# Side-chain replacements in a minibinder against a Rhodospirillales response regulatory domain

Target sequence: MVIDDERTVLQALNLLLEMWGYRVVTAESEGEAVDRLSIAGETPHAILADYRLREGRTGVQAIDRIRAESGAEVPGVIITGDTSTEGLRDARARGLTVLQKPVLPPHLQAVLTKVLREQPAGTA

Starting binder sequence: SSEYAAELLILVLEQLYKIALENDDAKKILRKARKFVKDVRPYLDEDQYKRAKYYVRKIEEEAKSQ

This is the structural model for those sequences.
Amino acid sequence: MVIDDERTVLQALNLLLEMWGYRVVTAESEGEAVDRLSIAGETPHAILADYRLREGRTGVQAIDRIRAESGAEVPGVIITGDTSTEGLRDARARGLTVLQKPVLPPHLQAVLTKVLREQPAGTA
Amino acid sequence: SSEYAAELLILVLEQLYKIALENDDAKKILRKARKFVKDVRPYLDEDQYKRAKYYVRKIEEEAKSQ
């Protein structure tokens, strides 16, 4: 699953991940992410989320909610342009991987491969 | 930010070109690249569009050589 409030970023990441063979669900907010996962009836194998979302929400909060509703410790990757200690602490406290902007495709690929290592390939 | 989005768009097209070089499926990649650039065209300035079109041309050349 990919969560980012910027539609063009979602389109770019969706294309890249699909070309790597992942099945992708996108959302512009925490609420949309929960709604789309409920409709799909599946728990995602990983979440890729921007740290800063609209209206002061965070990608960490979105992952927390998805983990709580699914009852599973879904692996997560937080994308941030901010090196604030608070944001990094939040992510680390939840065992999340942090990627700094700009997102480089080879680095993102390596991180996703590592995060999904103990799960069936081709599912996200 | 729109600066991050534009940079990511170009990096994704570059990656599609690298995939086209490594696989025999460059025509499929070309169709996806063309659709992607068309869909995001309204959000690109002239320089960003030229950079995007550069990679589409590189993918097209690879597709013709396959």
């Amino acid at each position: 699953m990919v969560i980012d409030d910027e539609r063009t970023v979602l389109q770019a990441l969706n294309l890249l991940l699909e070309m790597w063979g992942y099945r992708v669900v996108t959302a512009e907010s925490e609420g949309e992410a929960v709604d789309r996962l409920s409709i799909a009836g599946e728990t995602p194998h990983a979440i890729l989320a921007d740290y800063r979302l609209r209206e002061g929400r965070t990608g960490v909060q979105a992952i927390d909610r998805i983990r709580a509703e699914s009852g599973a410790e879904v692996p997560g990757v937080i994308i941030t342009g901010d090196t604030s200690t608070e944001g990094l602490r939040d992510a680390r406290a939840r065992g999340l991987t942090v990627l700094q902007k700009p997102v480089l495709p080879p680095h993102l690929q390596a991180v996703l491969t590592k995060v999904l290592r103990e799960q069936p390939a081709g599912t996200a | 930010s729109s600066e991050y989005a534009a940079e990511l768009l170009i990096l994704v097209l570059e990656q599609l070109y690298k995939i086209a070089l490594e696989n025999d499926d460059a025509k499929k990649i070309l169709r996806k690249a063309r659709k992607f650039v068309k869909d995001v065209r309204p959000y690109l300035d002239e320089d960003q569009y030229k950079r995007a079109k550069y990679y589409v041309r590189k993918i097209e050349e690879e597709a013709k050589s396959q």

The target was a response regulatory domain-containing protein from Rhodospirillales, and the binder was a helical miniprotein of 66 residues. The site combined a largely nonpolar target helix, from Thr8 to Trp20, with nearby Glu6 and a second stretch from Lys101 to Gln109. The binder's first helix lay across both stretches, while its second helix met target Thr8, Gln11, Ala12, Leu15 and Met19.

All structures and binding changes here were computed from predicted interfaces, and none was measured. Each variant was compared with the parent sequence, meaning the best design up to that point. Below, residues belong to the binder unless marked as the target's.

## Variant 1: Ser1 to Arg and Ala5 to His

Ser1, at the binder's tip, made a backbone hydrogen bond to target Glu6. Ala5, in the first helix, grazed target Glu6, Thr8 and Val9. With these replacements, the binder was predicted to hold the target less firmly.

His5 packed against target Glu6 and Val9, but Arg1 only brushed target Asp5, and Tyr4 lost its packing with target Val9 and Val103. These losses, including the hydrogen bond, may have outweighed the gains.

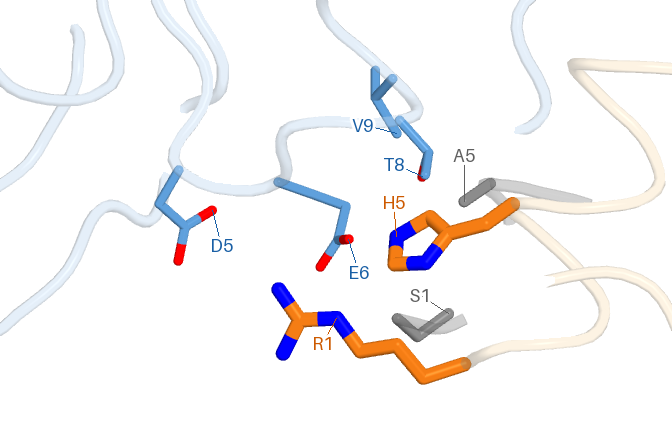
Ser1 to Arg and Ala5 to His, with old side chains in gray, new ones in orange, and target Asp5, Glu6, Thr8 and Val9 in blue. Each close-up shows one of several predicted models, with close polar atoms joined by dashes; the text follows the consensus of the predictions, so the two can differ.

## Variant 2: Tyr4 to Phe and Leu11 to Val

In the first helix, Tyr4 rested against target Val9, Lys101 and Val103, and Leu11 against target Pro105. With both replacements in place, predicted binding fell sharply.

The binder could not be placed reliably, so no contacts explained the result. Losing the tyrosine hydroxyl, shortening the leucine, or both could have been responsible.

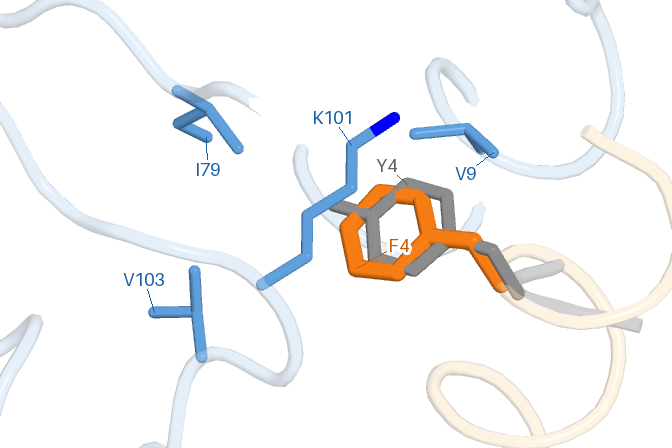
Tyr4 to Phe beside target Val9, Ile79, Lys101 and Val103.

## Variant 3: Leu8 to Trp and Leu9 to Gln

Leu8, in the first helix, sat against target Val9, Ala12 and Leu13, while Leu9 skimmed target Thr8 and Ala12. The computed call for this pair was that binding went down.

Trp8 left target Ala12 and reached target Leu16, Val103, Pro105 and Leu108, while Gln9 stayed marginal. Tyr4 lost target Val103 and Val12 lost target Leu15, suggesting that the bulky indole gained its reach at its neighbours' expense.

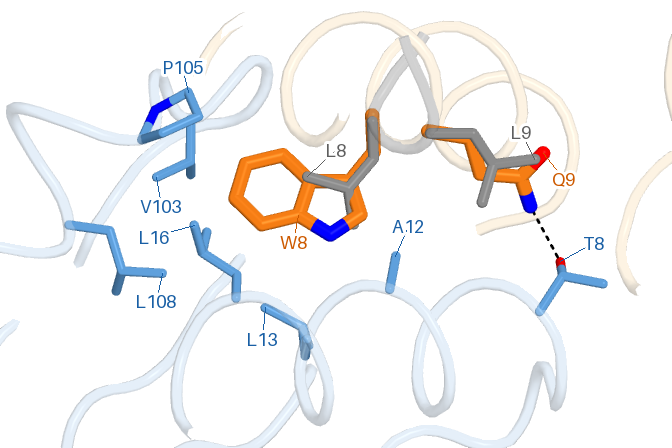
Leu8 to Trp and Leu9 to Gln among target Thr8, Ala12, Leu13, Leu16, Val103, Pro105 and Leu108.

## Variant 4: Leu8 to Lys and Leu9 to Arg

The same leucines, one against target Val9, Ala12 and Leu13 and the other at the margin, became positively charged residues. This variant was predicted to bind the target far worse.

No dependable arrangement of the complex emerged. Burying a lysine charge among nonpolar side chains was a likely cost, although Arg9 may have contributed.

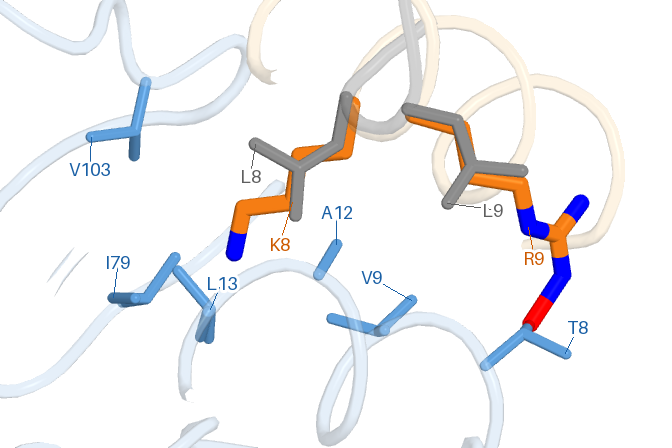
Leu8 to Lys and Leu9 to Arg near target Thr8, Val9, Ala12, Leu13 and Val103.

## Variant 5: Leu11 to Val and Leu16 to Phe

Leu11 touched target Pro105, and Leu16, farther along the first helix, touched target Leu15 and Met19. With these replacements, the modelled binder held the target much less firmly.

Its position was too uncertain to read contacts from. Both variants containing Val11 had fared badly, perhaps because valine is short and less suited to a helix, but neither isolated it.

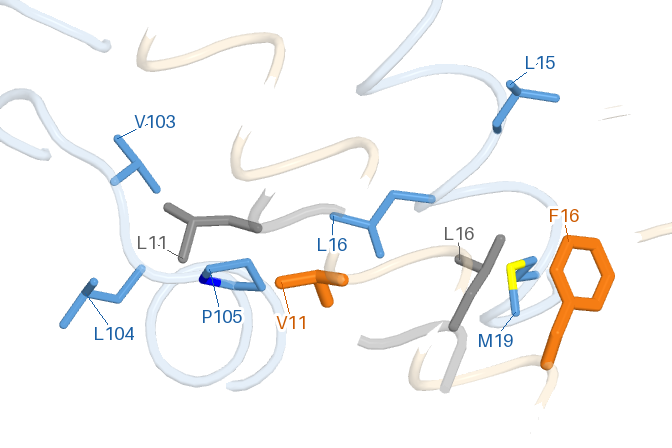
Leu11 to Val and Leu16 to Phe with target Leu15, Leu16, Met19 and Val103 through Pro105.

## Variant 6: Ala5 to Tyr and Leu16 to Val

Ala5 lay just within reach of target Glu6, Thr8 and Val9, and Leu16 met target Leu15 and Met19. With the pair in place, predicted binding stayed about level, and the parent sequence was kept.

Tyr5 leaned on target Glu6 and Val9, and Val16 kept the leucine's partners. Position 5 apparently had room for a ring, though opposing effects could have cancelled.

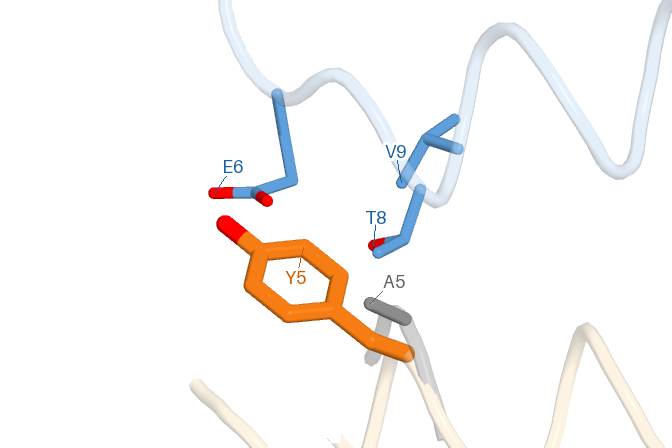
Ala5 to Tyr beside target Glu6, Thr8 and Val9.

## Variant 7: Tyr4 to Phe and Phe36 to Tyr

Tyr4 contacted target Val9, Lys101 and Val103, while Phe36, in the second helix, covered target Gln11, Ala12 and Leu15. This variant was computed to bind the target far worse.

There was no reliable bound structure to inspect. A second large drop involving Phe4 suggested that the Tyr4 hydroxyl mattered, although a new hydroxyl at position 36 could also have been costly to bury.

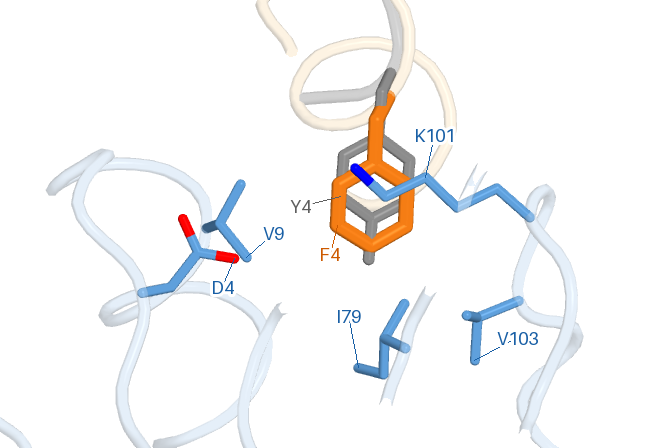
Tyr4 to Phe with target Asp4, Val9, Ile79, Lys101 and Val103.

## Variant 8: Leu8 to Phe and Gln15 to His

Leu8 met target Val9, Ala12 and Leu13, and Gln15, also in the first helix, met target Leu16 and Pro105. The prediction here was that binding went up, and both replacements entered the parent sequence.

Phe8 kept the leucine's partners and added target Val103. His15 added packing and a hydrogen bond with target Trp20. Tyr4 and Val12 lost some packing, as they had with Trp8, so such losses alone could not explain that earlier decline. A better-fitting ring at position 8, the new hydrogen bond, or both probably helped.

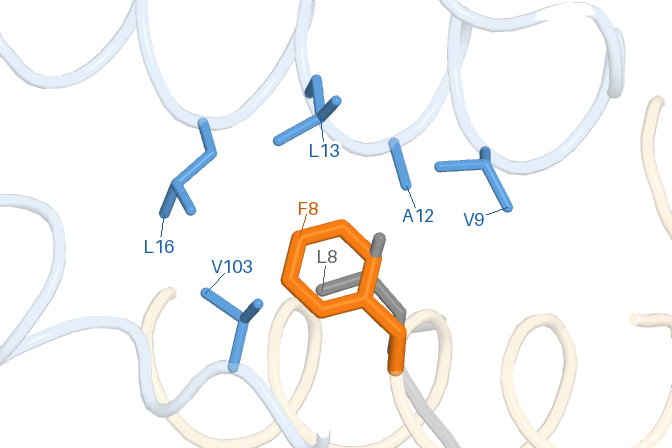
Leu8 to Phe among target Val9, Ala12, Leu13, Leu16 and Val103.

## Variant 9: Phe8 to Leu and Lys32 to Met

Phe8 contacted target Val9, Ala12, Leu13 and Val103, and Lys32, in the second helix, lay along target Leu15 and Met19. With these replacements, the binder was expected to hold the target less firmly.

Both new side chains kept the same partners, so the contacts offered little explanation. Leucine may have filled the space less fully, or the lysine's charge may have been useful.

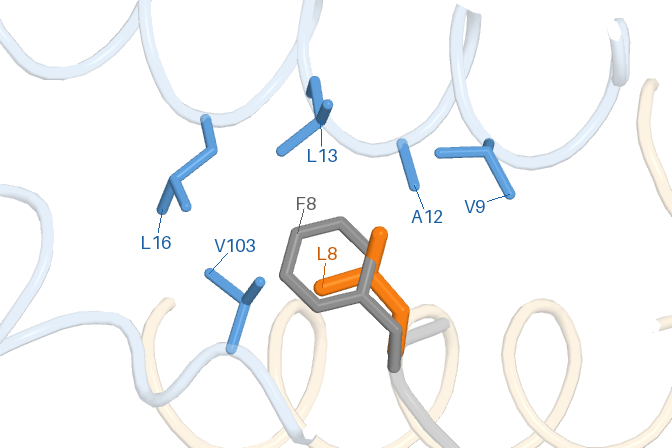
Phe8 to Leu among target Val9, Ala12, Leu13, Leu16 and Val103.

## Variant 10: Leu16 to Phe and Ile19 to Leu

Leu16 touched target Leu15 and Met19, and Ile19, late in the first helix, rested on the same methionine. With both replacements in place, computed binding fell steeply.

Phe16 added target Leu16, but Leu19 scarcely reached target Met19, and Phe36 lost target Gln11. Crowding by the ring or the altered branching at position 19 may have spoiled the fit.

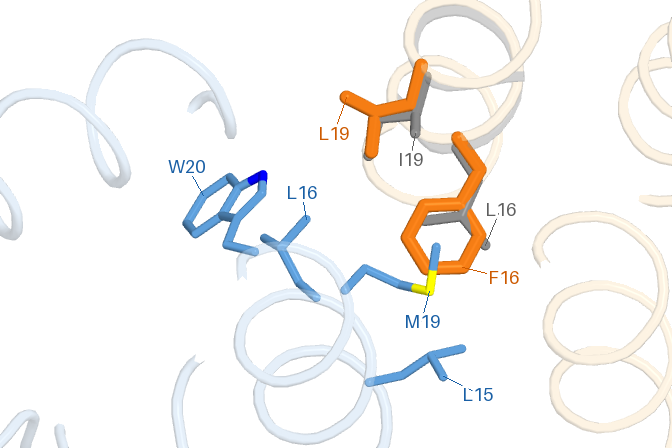
Leu16 to Phe and Ile19 to Leu facing target Leu15, Leu16, Met19 and Trp20.

## Variant 11: Ile19 to Leu and Lys32 to Met

Ile19 and Lys32 both bordered target Met19, and Lys32 also met target Leu15. The modelled call was that binding went far down.

Met32 kept those partners, but Leu19 again made only glancing contact. Leu11 lost target Pro105, and Leu16 lost target Leu15. The repeat suggested that isoleucine's shape mattered at position 19, though Leu19 was never tried alone.

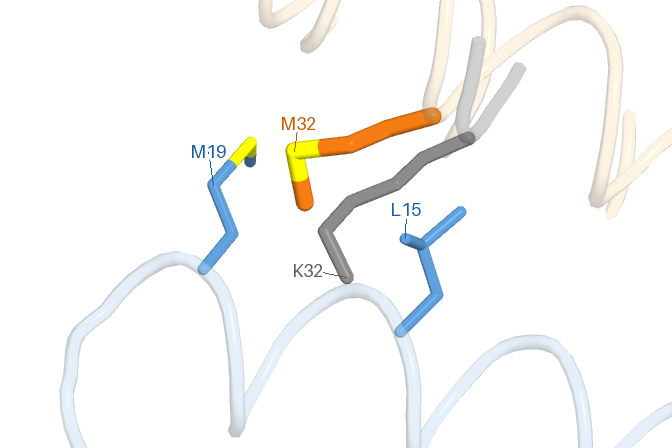
Lys32 to Met beside target Leu15 and Met19.

## Variant 12: Leu11 to Met and Ile19 to Val

Leu11 lay against target Leu104 and Pro105 in this parent sequence, and Ile19 against target Met19. The variant was predicted to bind the target worse.

Both replacements retained those contacts, yet Phe8 lost target Val103, and Ile29 and Lys32 lost target Met19. Small changes in shape seemed to loosen packing elsewhere.

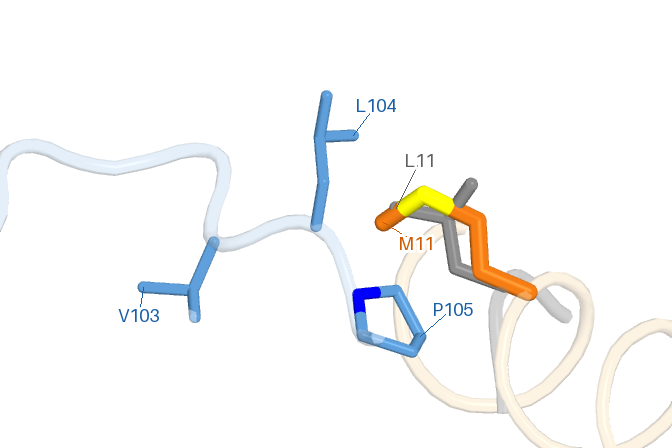
Leu11 to Met beside target Val103, Leu104 and Pro105.

## Variant 13: Ser1 to His and His15 to Tyr

Ser1 had its backbone hydrogen bond to target Glu6. His15 sat among target Leu16, Trp20 and Pro105, hydrogen bonded to the tryptophan. With these replacements, the modelled binder held the target less firmly.

Tyr15 kept that bond and added target Met19 and Pro106, but His1 lost the bond to target Glu6. Leu11, Leu16 and Ile29 also lost packing, so the larger ring may have displaced its neighbours.

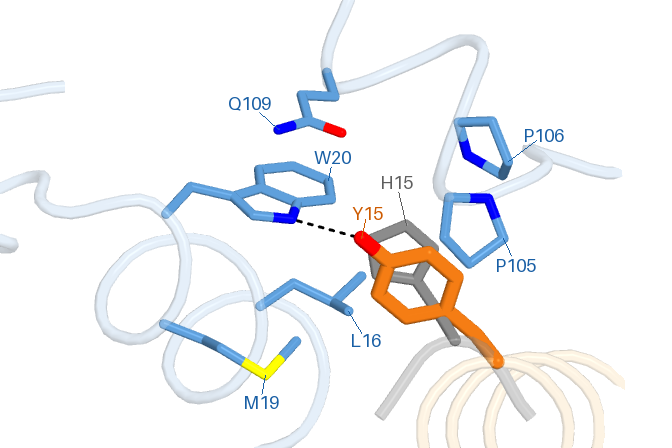
His15 to Tyr among target Leu16, Met19, Trp20, Pro105, Pro106 and Gln109.

## Variant 14: Ser2 to Pro and Tyr43 to His

Ser2, in the opening loop, brushed target Glu6, and Tyr43, in the second helix, rested on target Thr8. With the pair in place, expected binding stayed roughly level, and neither was carried forward.

Pro2 and His43 made the same contacts as before, suggesting some tolerance at this edge of the interface.

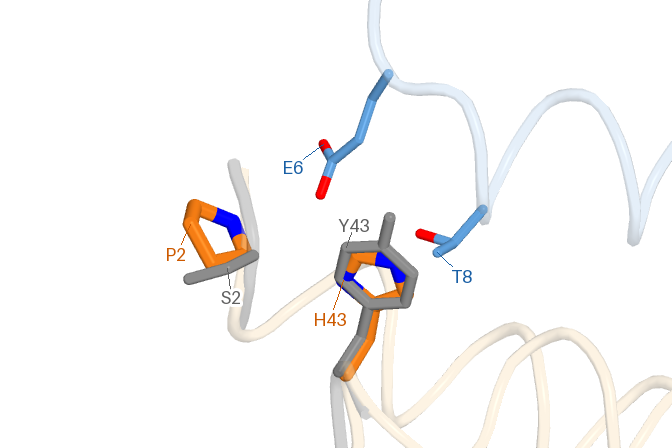
Ser2 to Pro and Tyr43 to His near target Glu6 and Thr8.

## Variant 15: Leu9 to Trp and His15 to Ile

Leu9 packed against target Thr8, while His15 touched target Leu16 and Pro105 and hydrogen bonded to target Trp20. The computed call was that binding went sharply down.

The complex had no trustworthy geometry. An isoleucine side chain cannot make the histidine's hydrogen bond, and tryptophan may have been too large for position 9, so either could have contributed.

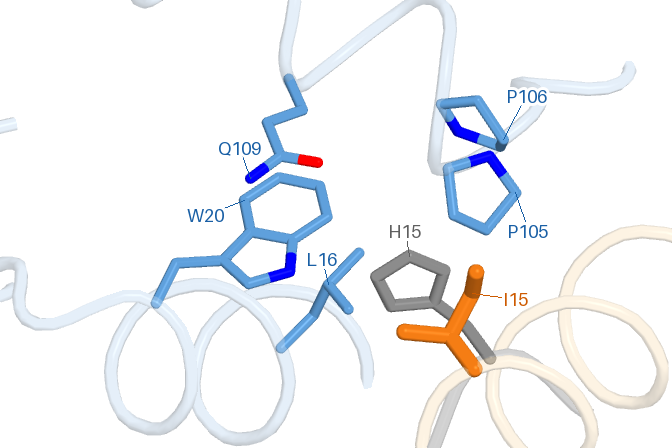
His15 to Ile with target Leu16, Trp20, Pro105, Pro106 and Gln109.

## Variant 16: Ala5 to Thr and Val12 to Thr

Ala5 lightly touched target Glu6, Thr8 and Val9, and Val12, midway along the first helix, met target Ala12 and Leu16. This variant was predicted to bind the target better and became the parent sequence.

Thr5 packed against target Glu6 and Val9 and hydrogen bonded to the glutamate. Thr12, similar in shape to valine, kept its partners. Phe8 gained target Leu16 and Tyr4 gained target Pro102, while binder Leu16 lost target Met19. His5 and Tyr5 had packed similarly without the hydrogen bond, making it a plausible source of the gain, though Thr12 could have shared the credit.

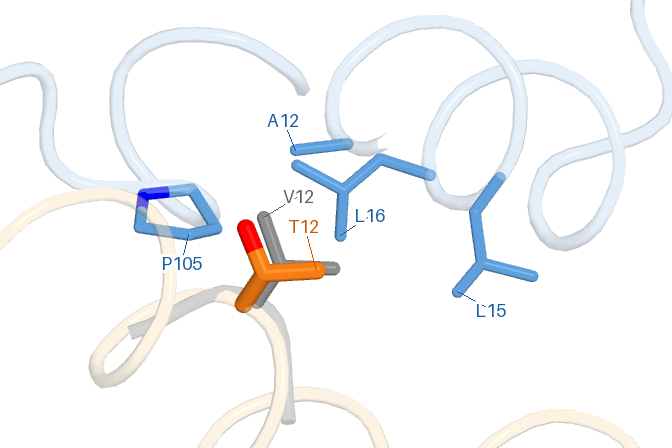
Val12 to Thr near target Ala12, Leu15, Leu16 and Pro105.

## Variant 17: Leu11 to Tyr and Glu62 to Val

Leu11 contacted target Leu104 and Pro105, whereas Glu62, in the third helix, had no lasting contact with the target. With these replacements, the binder was computed to hold the target less firmly.

Tyr11 kept the leucine's partners and Val62 stayed off the interface, but Phe8 lost target Val103. The tyrosine may have disturbed the adjacent packing.

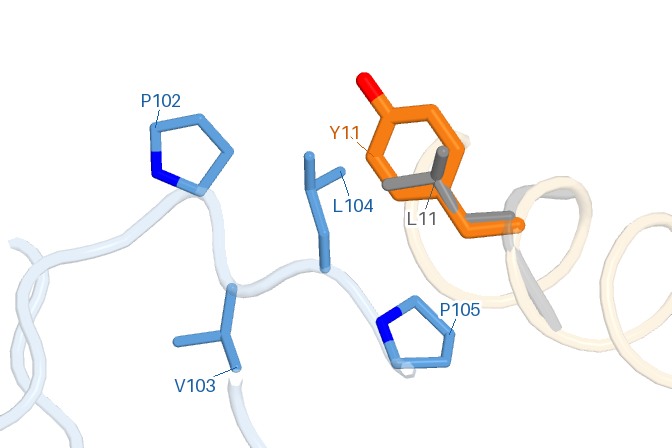
Leu11 to Tyr beside target Pro102, Val103, Leu104 and Pro105.

## Variant 18: Glu7 to Arg and Leu11 to Tyr

Glu7, in the first helix, grazed target Pro102, and Leu11 rested on target Leu104 and Pro105. With both replacements in place, predicted binding fell.

The contacts were unchanged and did not explain the decline. Tyr11 was common to this variant and the previous one, which suggested that leucine suited the position better.

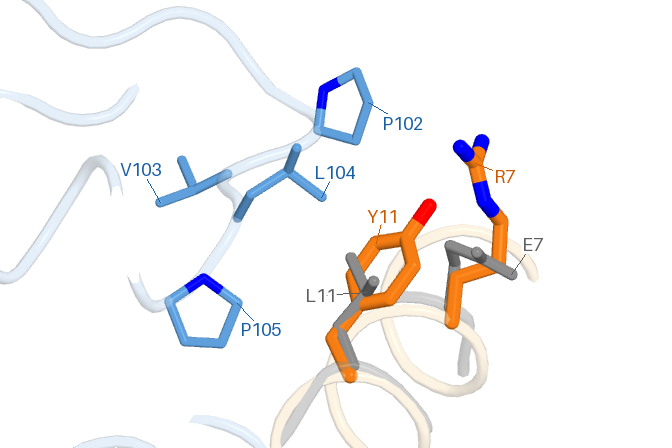
Glu7 to Arg and Leu11 to Tyr along target Pro102 through Pro105.

## The final design

Variant 16 was the best overall, carrying Ala5 to Thr, Leu8 to Phe, Val12 to Thr and Gln15 to His. It was predicted to bind far better than the starting design, and its interface was modelled with confidence.

Final binder sequence: SSEYTAEFLILTLEHLYKIALENDDAKKILRKARKFVKDVRPYLDEDQYKRAKYYVRKIEEEAKSQ

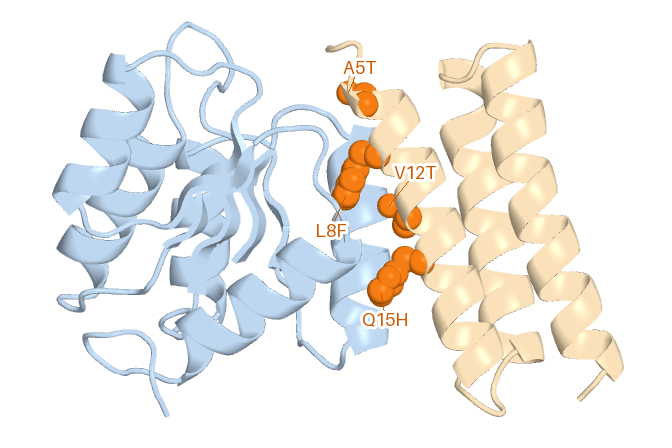
The final complex, with the target in pale blue, the binder in pale orange and the side chains that differ from the start as orange spheres.

## What the predictions favored for this target

The predictions favored a closely fitted nonpolar centre flanked by hydrogen bonds. Phe8 spanned target Val9, Ala12, Leu13, Leu16 and Val103, with a compact Thr12 alongside. On one side, the small polar residues Ser1 and Thr5 bonded to target Glu6, and on the other, His15 bonded to target Trp20. Tyr4 and Leu11 covered the target stretch from Lys101 to Pro105. Leu16, Ile19, Ile29, Lys32 and Phe36 supplied packing around target Leu15 and Met19.

The predictions disfavored variants with positive charges or tryptophan at positions 8 and 9, Phe at 4 or 16, Tyr or Ile at 15, or Met at 32, as well as every tested replacement of Ser1, Leu11 or Ile19. Because all replacements came in pairs, these individual preferences remained inferences. Larger side chains often reached more of the target without improving predicted binding, and the favored changes were modest ones that kept their own partners, in pairs that added a hydrogen bond.